# Tuning a minibinder against a bleomycin resistance protein

The surface covered in this study, on a bacterial bleomycin resistance protein, was formed by parts of two helices, neighbouring loops and a short stretch of strand. It mixed aromatic rings and prolines with several charged side chains. A 74-residue helical minibinder lay across it, making contact mainly through its second helix.

Target sequence: MNGSGAPPRSGWANMVSELHVADLDASLSFWCGILGFAIAYQRSAERFAYLEHPEGHQIMLCQRHGRFETGPMTYPLGQGVMFQIYLASIEAPLAAIADRAWPLYQQPGEVWRRTGDCESGQREFFVQDPDGYLIMVAEKIGERPLAAG

Starting binder: SSESEQLRALIEKFKKNPDDPIVYPGVVVFLNLTKNISEELLEKIKEAVERKDLDEVIALLEEFLKILEELESQ

Nothing was measured in a lab: every structure and every verdict came from computer prediction. Each mutant carried one swap and was compared with the baseline, meaning the best design up to that point. Swaps always refer to binder positions.

## Helix 2 and the target's A101–Y105 loop

The F30P mutant was predicted to bind far more weakly than the baseline. Binder F30, in helix 2, had only grazed target P103, but with proline there the complex could not be modelled reliably. Proline lacks the backbone NH that helical hydrogen bonds require, so it probably distorted the main binding helix.

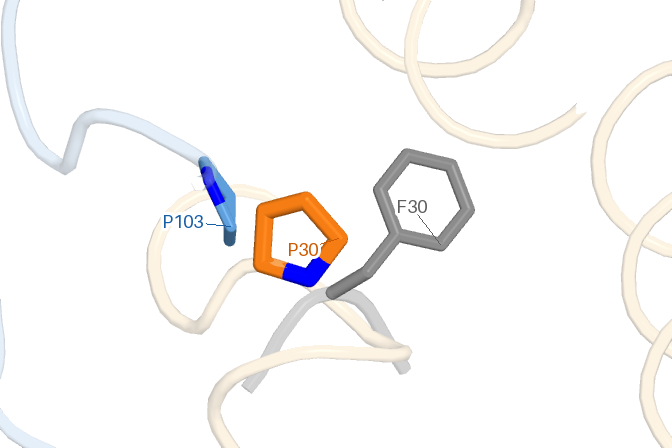
F30P beside target P103, with the old side chain in gray, the new one in orange and target residues in blue. Only one of the repeated predictions is pictured each time, with dashes for its possible hydrogen bonds; the description keeps to bonds found in a majority of the models.

For L33Q, the computed verdict was an equivalent binder, and the leucine stayed. It had rested against target Y105, whereas glutamine formed a hydrogen bond with target Q128, and binder I22 also reached target R100. The new contacts apparently made up for the lost nonpolar one.

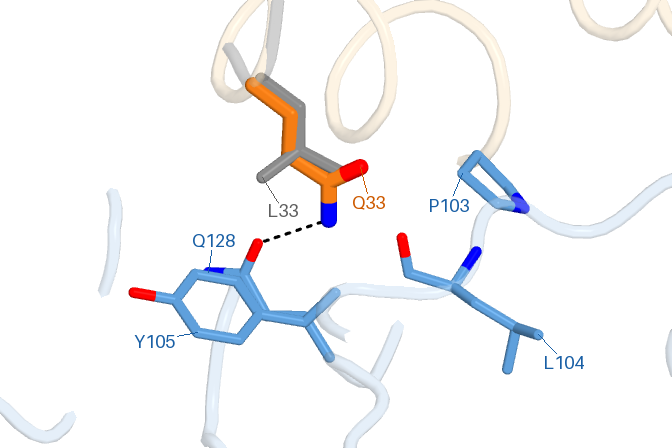
L33Q with target P103, L104, Y105 and Q128.

With L33Y, predicted binding deteriorated. Tyrosine kept the contact with target Y105, spread over P103, L104 and Q128, and hydrogen-bonded to Q128. Binder I22 again reached target R100. These gains did not explain the decline, a reminder that more contact need not mean a better fit.

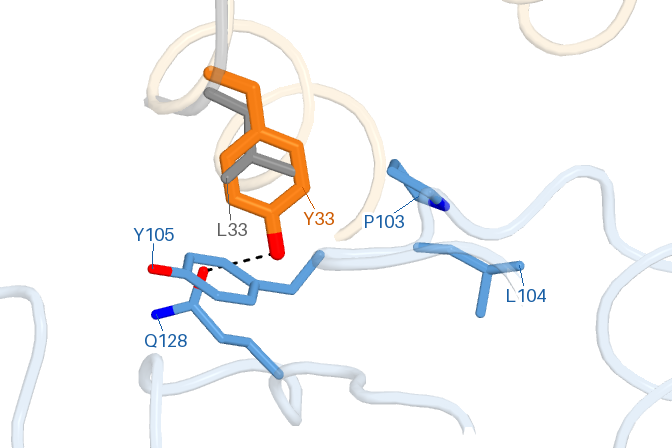
L33Y near target P103, L104, Y105 and Q128.

The model reported severely impaired binding for G26Y. This helix 2 glycine had just brushed target W102 and P103. Tyrosine pressed against both and against target A101, hydrogen-bonding to its backbone. Meanwhile binder Q6 lost its own bond to that backbone, and binder P25 left target W102. The ring seemed to wedge into a space where the helix needed to lie close.

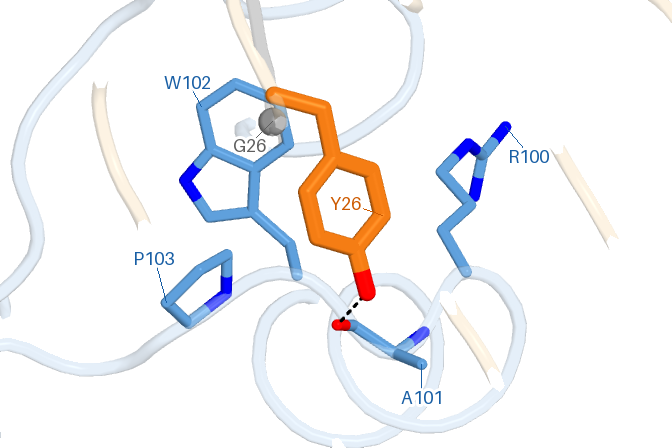
G26Y facing target R100, A101, W102 and P103.

## Helices 4 and 1

In the presence of L71I, modelled binding appeared unaffected. Neither leucine nor isoleucine at this helix 4 position touched the target consistently. A conservative swap away from the interface had little to act on, and it was not kept.

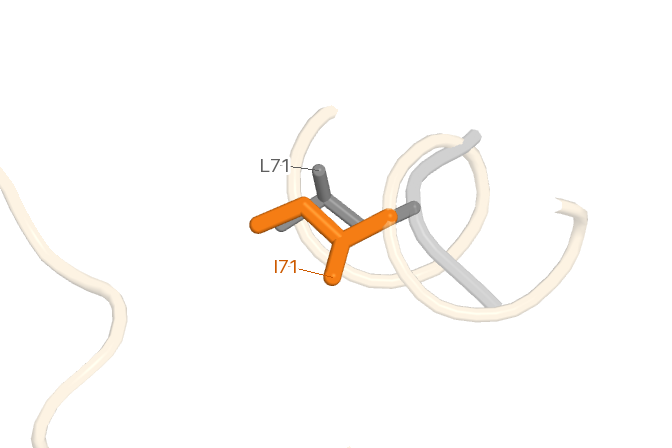
L71I, with no target residue near enough to be drawn.

The binder bearing L10Y was predicted to engage the target more tightly, and it became the new baseline. In helix 1, leucine had hardly reached target A101, while the longer tyrosine settled against it. Binder K13 gained contact with target D99, and binder F30 with target P103. Better seating along this edge plausibly outweighed the loss of binder Q6's hydrogen bond and of binder P25's contact with target W102.

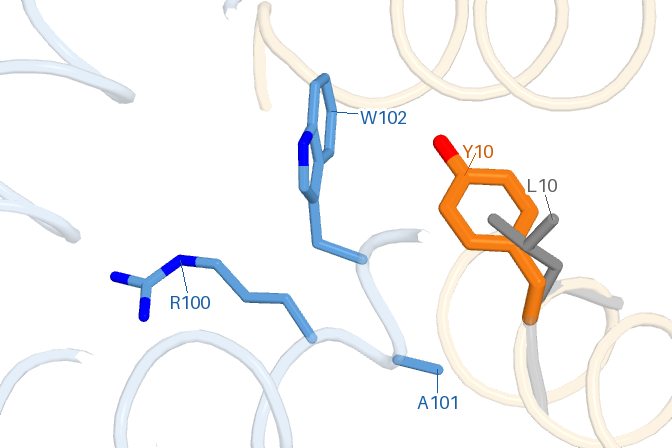
L10Y alongside target R100, A101 and W102.

## Helix 2 and the loop leading into it

On the L10Y baseline, I22L was judged inconsequential for predicted binding and was set aside. Near the start of helix 2, isoleucine had nestled against target S29, F30 and W102. Leucine kept those partners and added target A26, while binder P21 traded target D25 for S29. This largely aromatic patch seemed to accept either branched hydrocarbon.

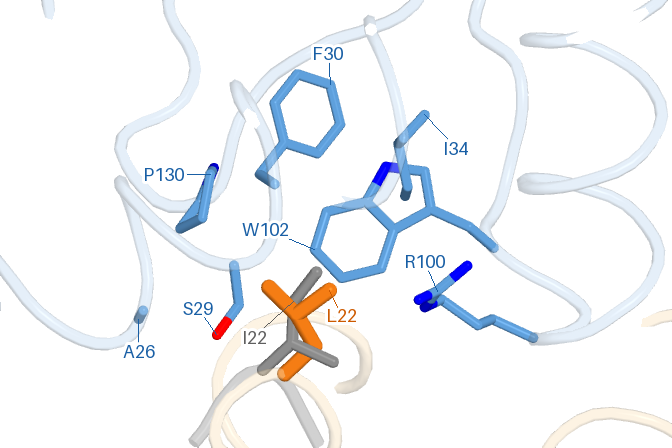
I22L among target A26, S29, F30, I34 and W102.

V29H yielded a much poorer binder in the calculations. The valine, midway along helix 2, had sat on target W102 and P103, and histidine touched these plus target Q128. Contacts shifted well beyond the swap. Binder D20 gained a salt bridge to target R100 and binder I22 reached target I34 and R100, but binder P21 lost target D25 and A26, and binder P25 lost target P130. The larger, more polar ring likely pushed the helix out of its seat.

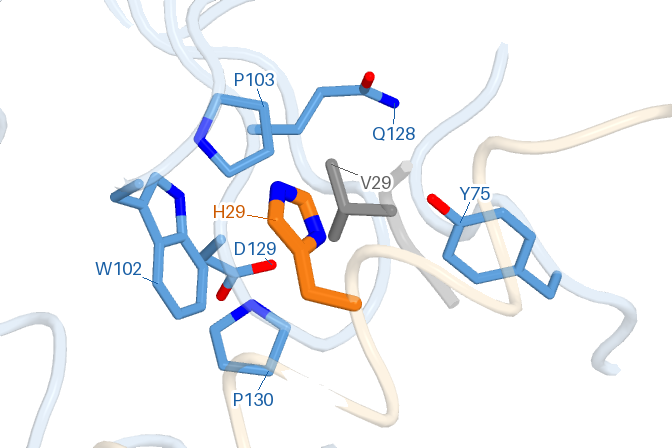
V29H with target Y75, W102, P103, Q128 and P130.

With F30Y, predicted binding held steady, so phenylalanine remained. The ring still lay against target P103, and the added hydroxyl bonded to the backbone of target A101. Such a bond must replace bonds to water, which may be why it brought no clear benefit.

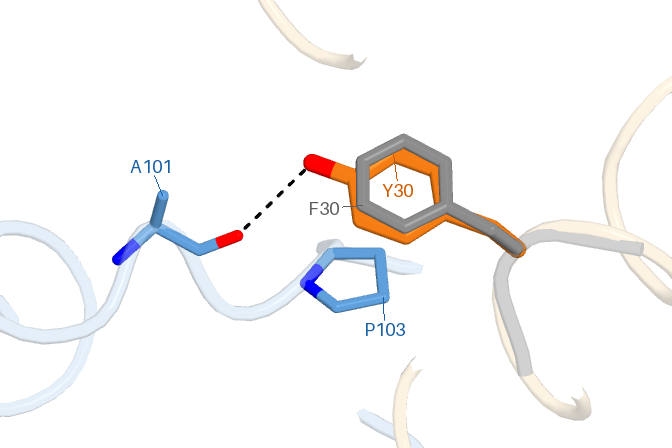
F30Y next to target A101 and P103.

For P21R, the model returned sharply impaired binding. The proline, in the loop before helix 2, had leaned on target D25 and A26. Arginine retained both contacts and formed salt bridges with target D23 and D25, so the contacts alone did not explain the drop. Perhaps proline's rigidity shaped the loop, and exposed charge pairs could not compensate.

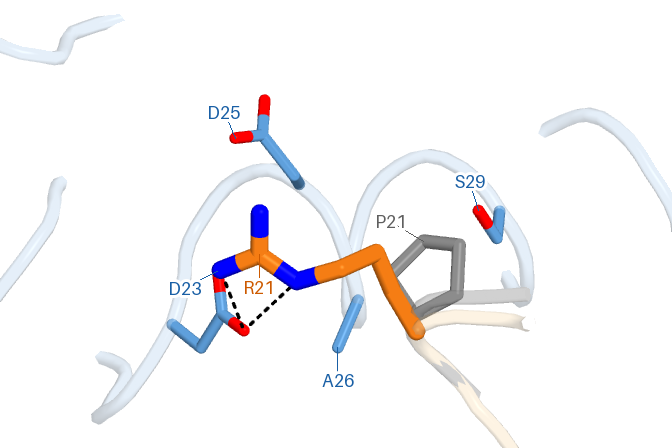
P21R near target D23, D25, A26 and S29.

## Helices 1 and 2 along the target's R100–Y105 stretch

With Y10H in place, computed binding appeared diminished. Histidine exchanged tyrosine's snug contact with target A101 for a hydrogen bond to its backbone. Binder P25 regained target W102, but binder K13 lost target D99. The shorter, more polar ring probably covered A101 less well.

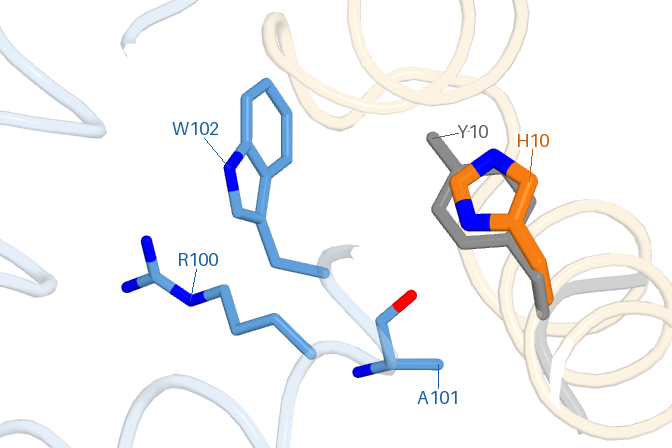
Y10H beside target R100, A101 and W102.

The Y10M mutant was expected to hold the target about as tightly as the baseline, which kept its tyrosine. Methionine also lay against target A101, suggesting that reach and nonpolar surface mattered more than aromaticity. Elsewhere, binder Q6 recovered its hydrogen bond, binder D20 paired with target R100, binder K13 lost target D99, and binder I22 traded target F30 for A26.

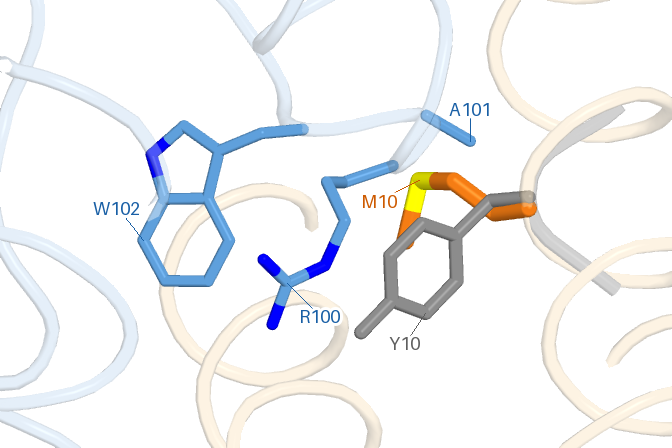
Y10M beside target R100, A101 and W102.

L33K was rated detrimental to predicted binding. In this baseline, the leucine touched both target P103 and Y105. Lysine kept Y105 and hydrogen-bonded to its backbone but gave up P103, while binder V29 picked up target P130. Since neutral glutamine had been tolerated, the cost may have come from placing a charge against this loop.

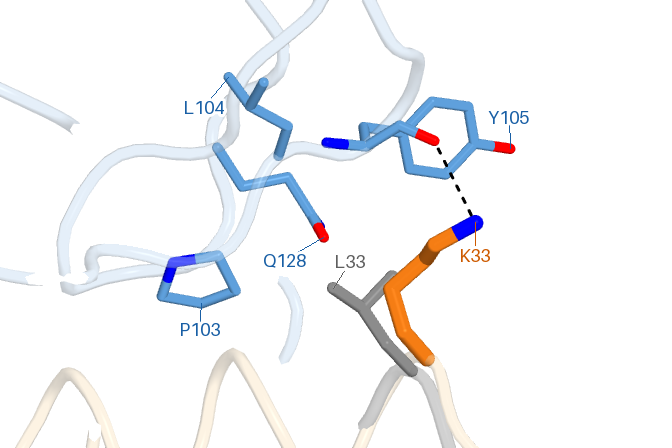
L33K with target P103, L104, Y105 and Q128.

The computed verdict on G26I was a badly weakened binder. Isoleucine bore directly on target W102 and P103, which glycine had only skimmed. Binder Y10 gained a backbone hydrogen bond to target A101 and binder P25 met target W102, yet binder K13 lost target D99 and R100, and binder I22 lost target F30. As with tyrosine, added bulk seemed to lever other contacts apart.

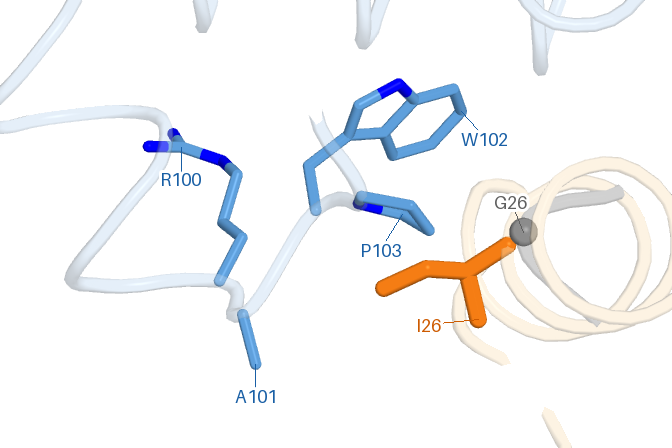
G26I facing target R100, A101, W102 and P103.

## Helix 2 near the target's P130

With P25Y, predicted binding fell below the baseline. The proline, early in helix 2, had rested on target P130. Tyrosine preserved that contact, extended to target D23 and A26, and hydrogen-bonded to D23. Those additions did not account for the decline, though proline's compact ring or its backbone constraint may have been missed.

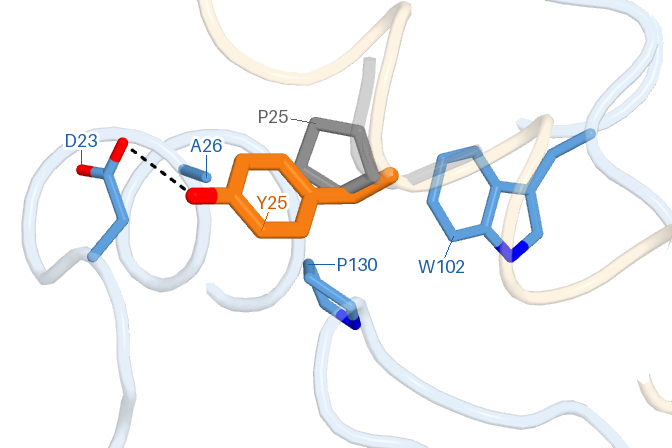
P25Y among target D23, A26, W102 and P130.

The model indicated a steep loss of binding for P25L. No dependable arrangement of the complex emerged, so the fate of the contact with target P130 could not be read. Both replacements had now fared worse, suggesting that proline supplied a shape that neither an aromatic nor an aliphatic side chain reproduced.

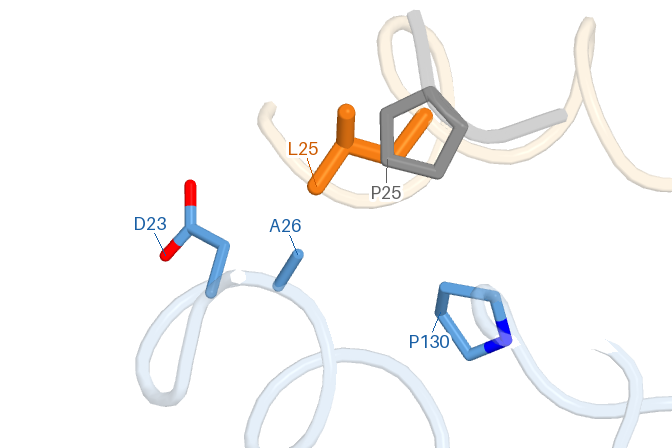
P25L near target D23, A26 and P130.

## Helix 1 and the middle of helix 2

In the presence of K13Y, modelled binding appeared enhanced, and the swap joined L10Y in the baseline. The helix 1 lysine had lain along target D99 and R100, hydrogen-bonding to the D99 backbone. Tyrosine gave up that bond but kept both neighbours. Its flat ring may have suited the arginine better, while also removing a positive charge from beside it.

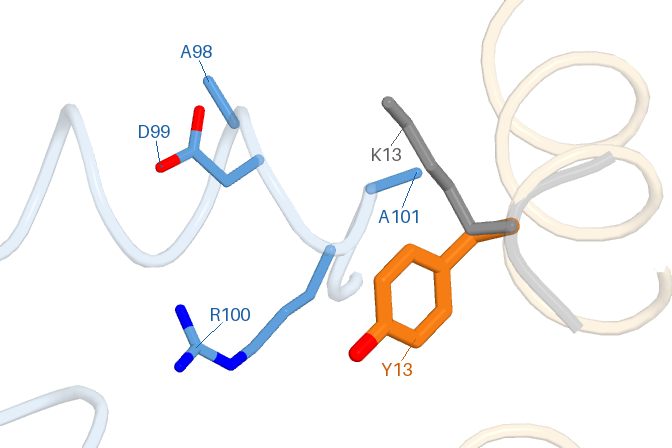
K13Y with target A98, D99, R100 and A101.

The binder bearing G26A was predicted to engage the target less tightly than the L10Y/K13Y baseline. Alanine's methyl group met target W102, which glycine had scarcely touched. Binder P21 gained target S29, and binder I22 traded target F30 for R100. Farther along, binder N32 lost target P76 and binder L33 lost target P103. Even one methyl seemed enough to shift the helix, although the penalty was milder than with tyrosine or isoleucine.

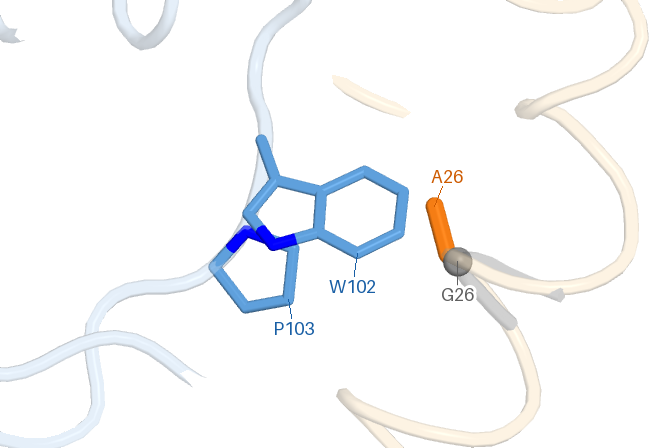
G26A facing target W102 and P103.

N32H was judged neutral for predicted binding and was not adopted. Asparagine and histidine both lay against target Y75 and P76, so this helix 2 site apparently accommodated either modest polar side chain.

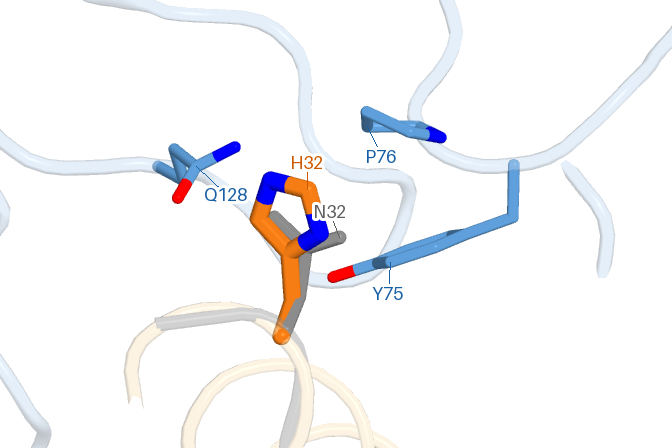
N32H near target Y75, P76 and Q128.

## The interface as a whole

The best design was L10Y/K13Y. It was predicted to bind better than the starting binder, and its interface was modelled with confidence.

Final binder: SSESEQLRAYIEYFKKNPDDPIVYPGVVVFLNLTKNISEELLEKIKEAVERKDLDEVIALLEEFLKILEELESQ

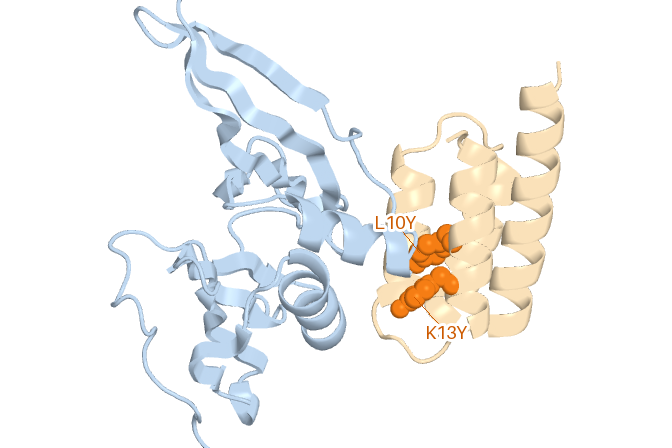
The whole final complex, with the target in pale blue, the binder in pale orange and the side chains changed by L10Y/K13Y as orange spheres.

The predictions favored a closely seated helix 2 with compact side chains at its centre. That meant glycine at binder position 26 and valine at 29, both facing target W102 and P103, and proline at 25 against target P130. They also favored the loop proline at binder position 21, against target D25 and A26.

Around that centre, the models allowed some choice. Binder position 22 took isoleucine or leucine against target F30 and W102, and position 30 took phenylalanine or tyrosine against target P103. Position 32 accepted asparagine or histidine beside target Y75, which the untested binder V28 also touched. Position 33 accepted leucine or glutamine, but fared worse with tyrosine or lysine.

The predicted gains came from helix 1. Tyrosine at binder position 10, or equally methionine, covered target A101, and tyrosine at 13 lay along target D99 and R100.

The predictions argued against any of the tested side chains at binder position 26, histidine at 10 or 29, proline at 30, and replacing either interface proline. They also gave no reason to pursue hydrogen bonds or salt bridges for their own sake: no swap whose new side chain added one improved the computed binding.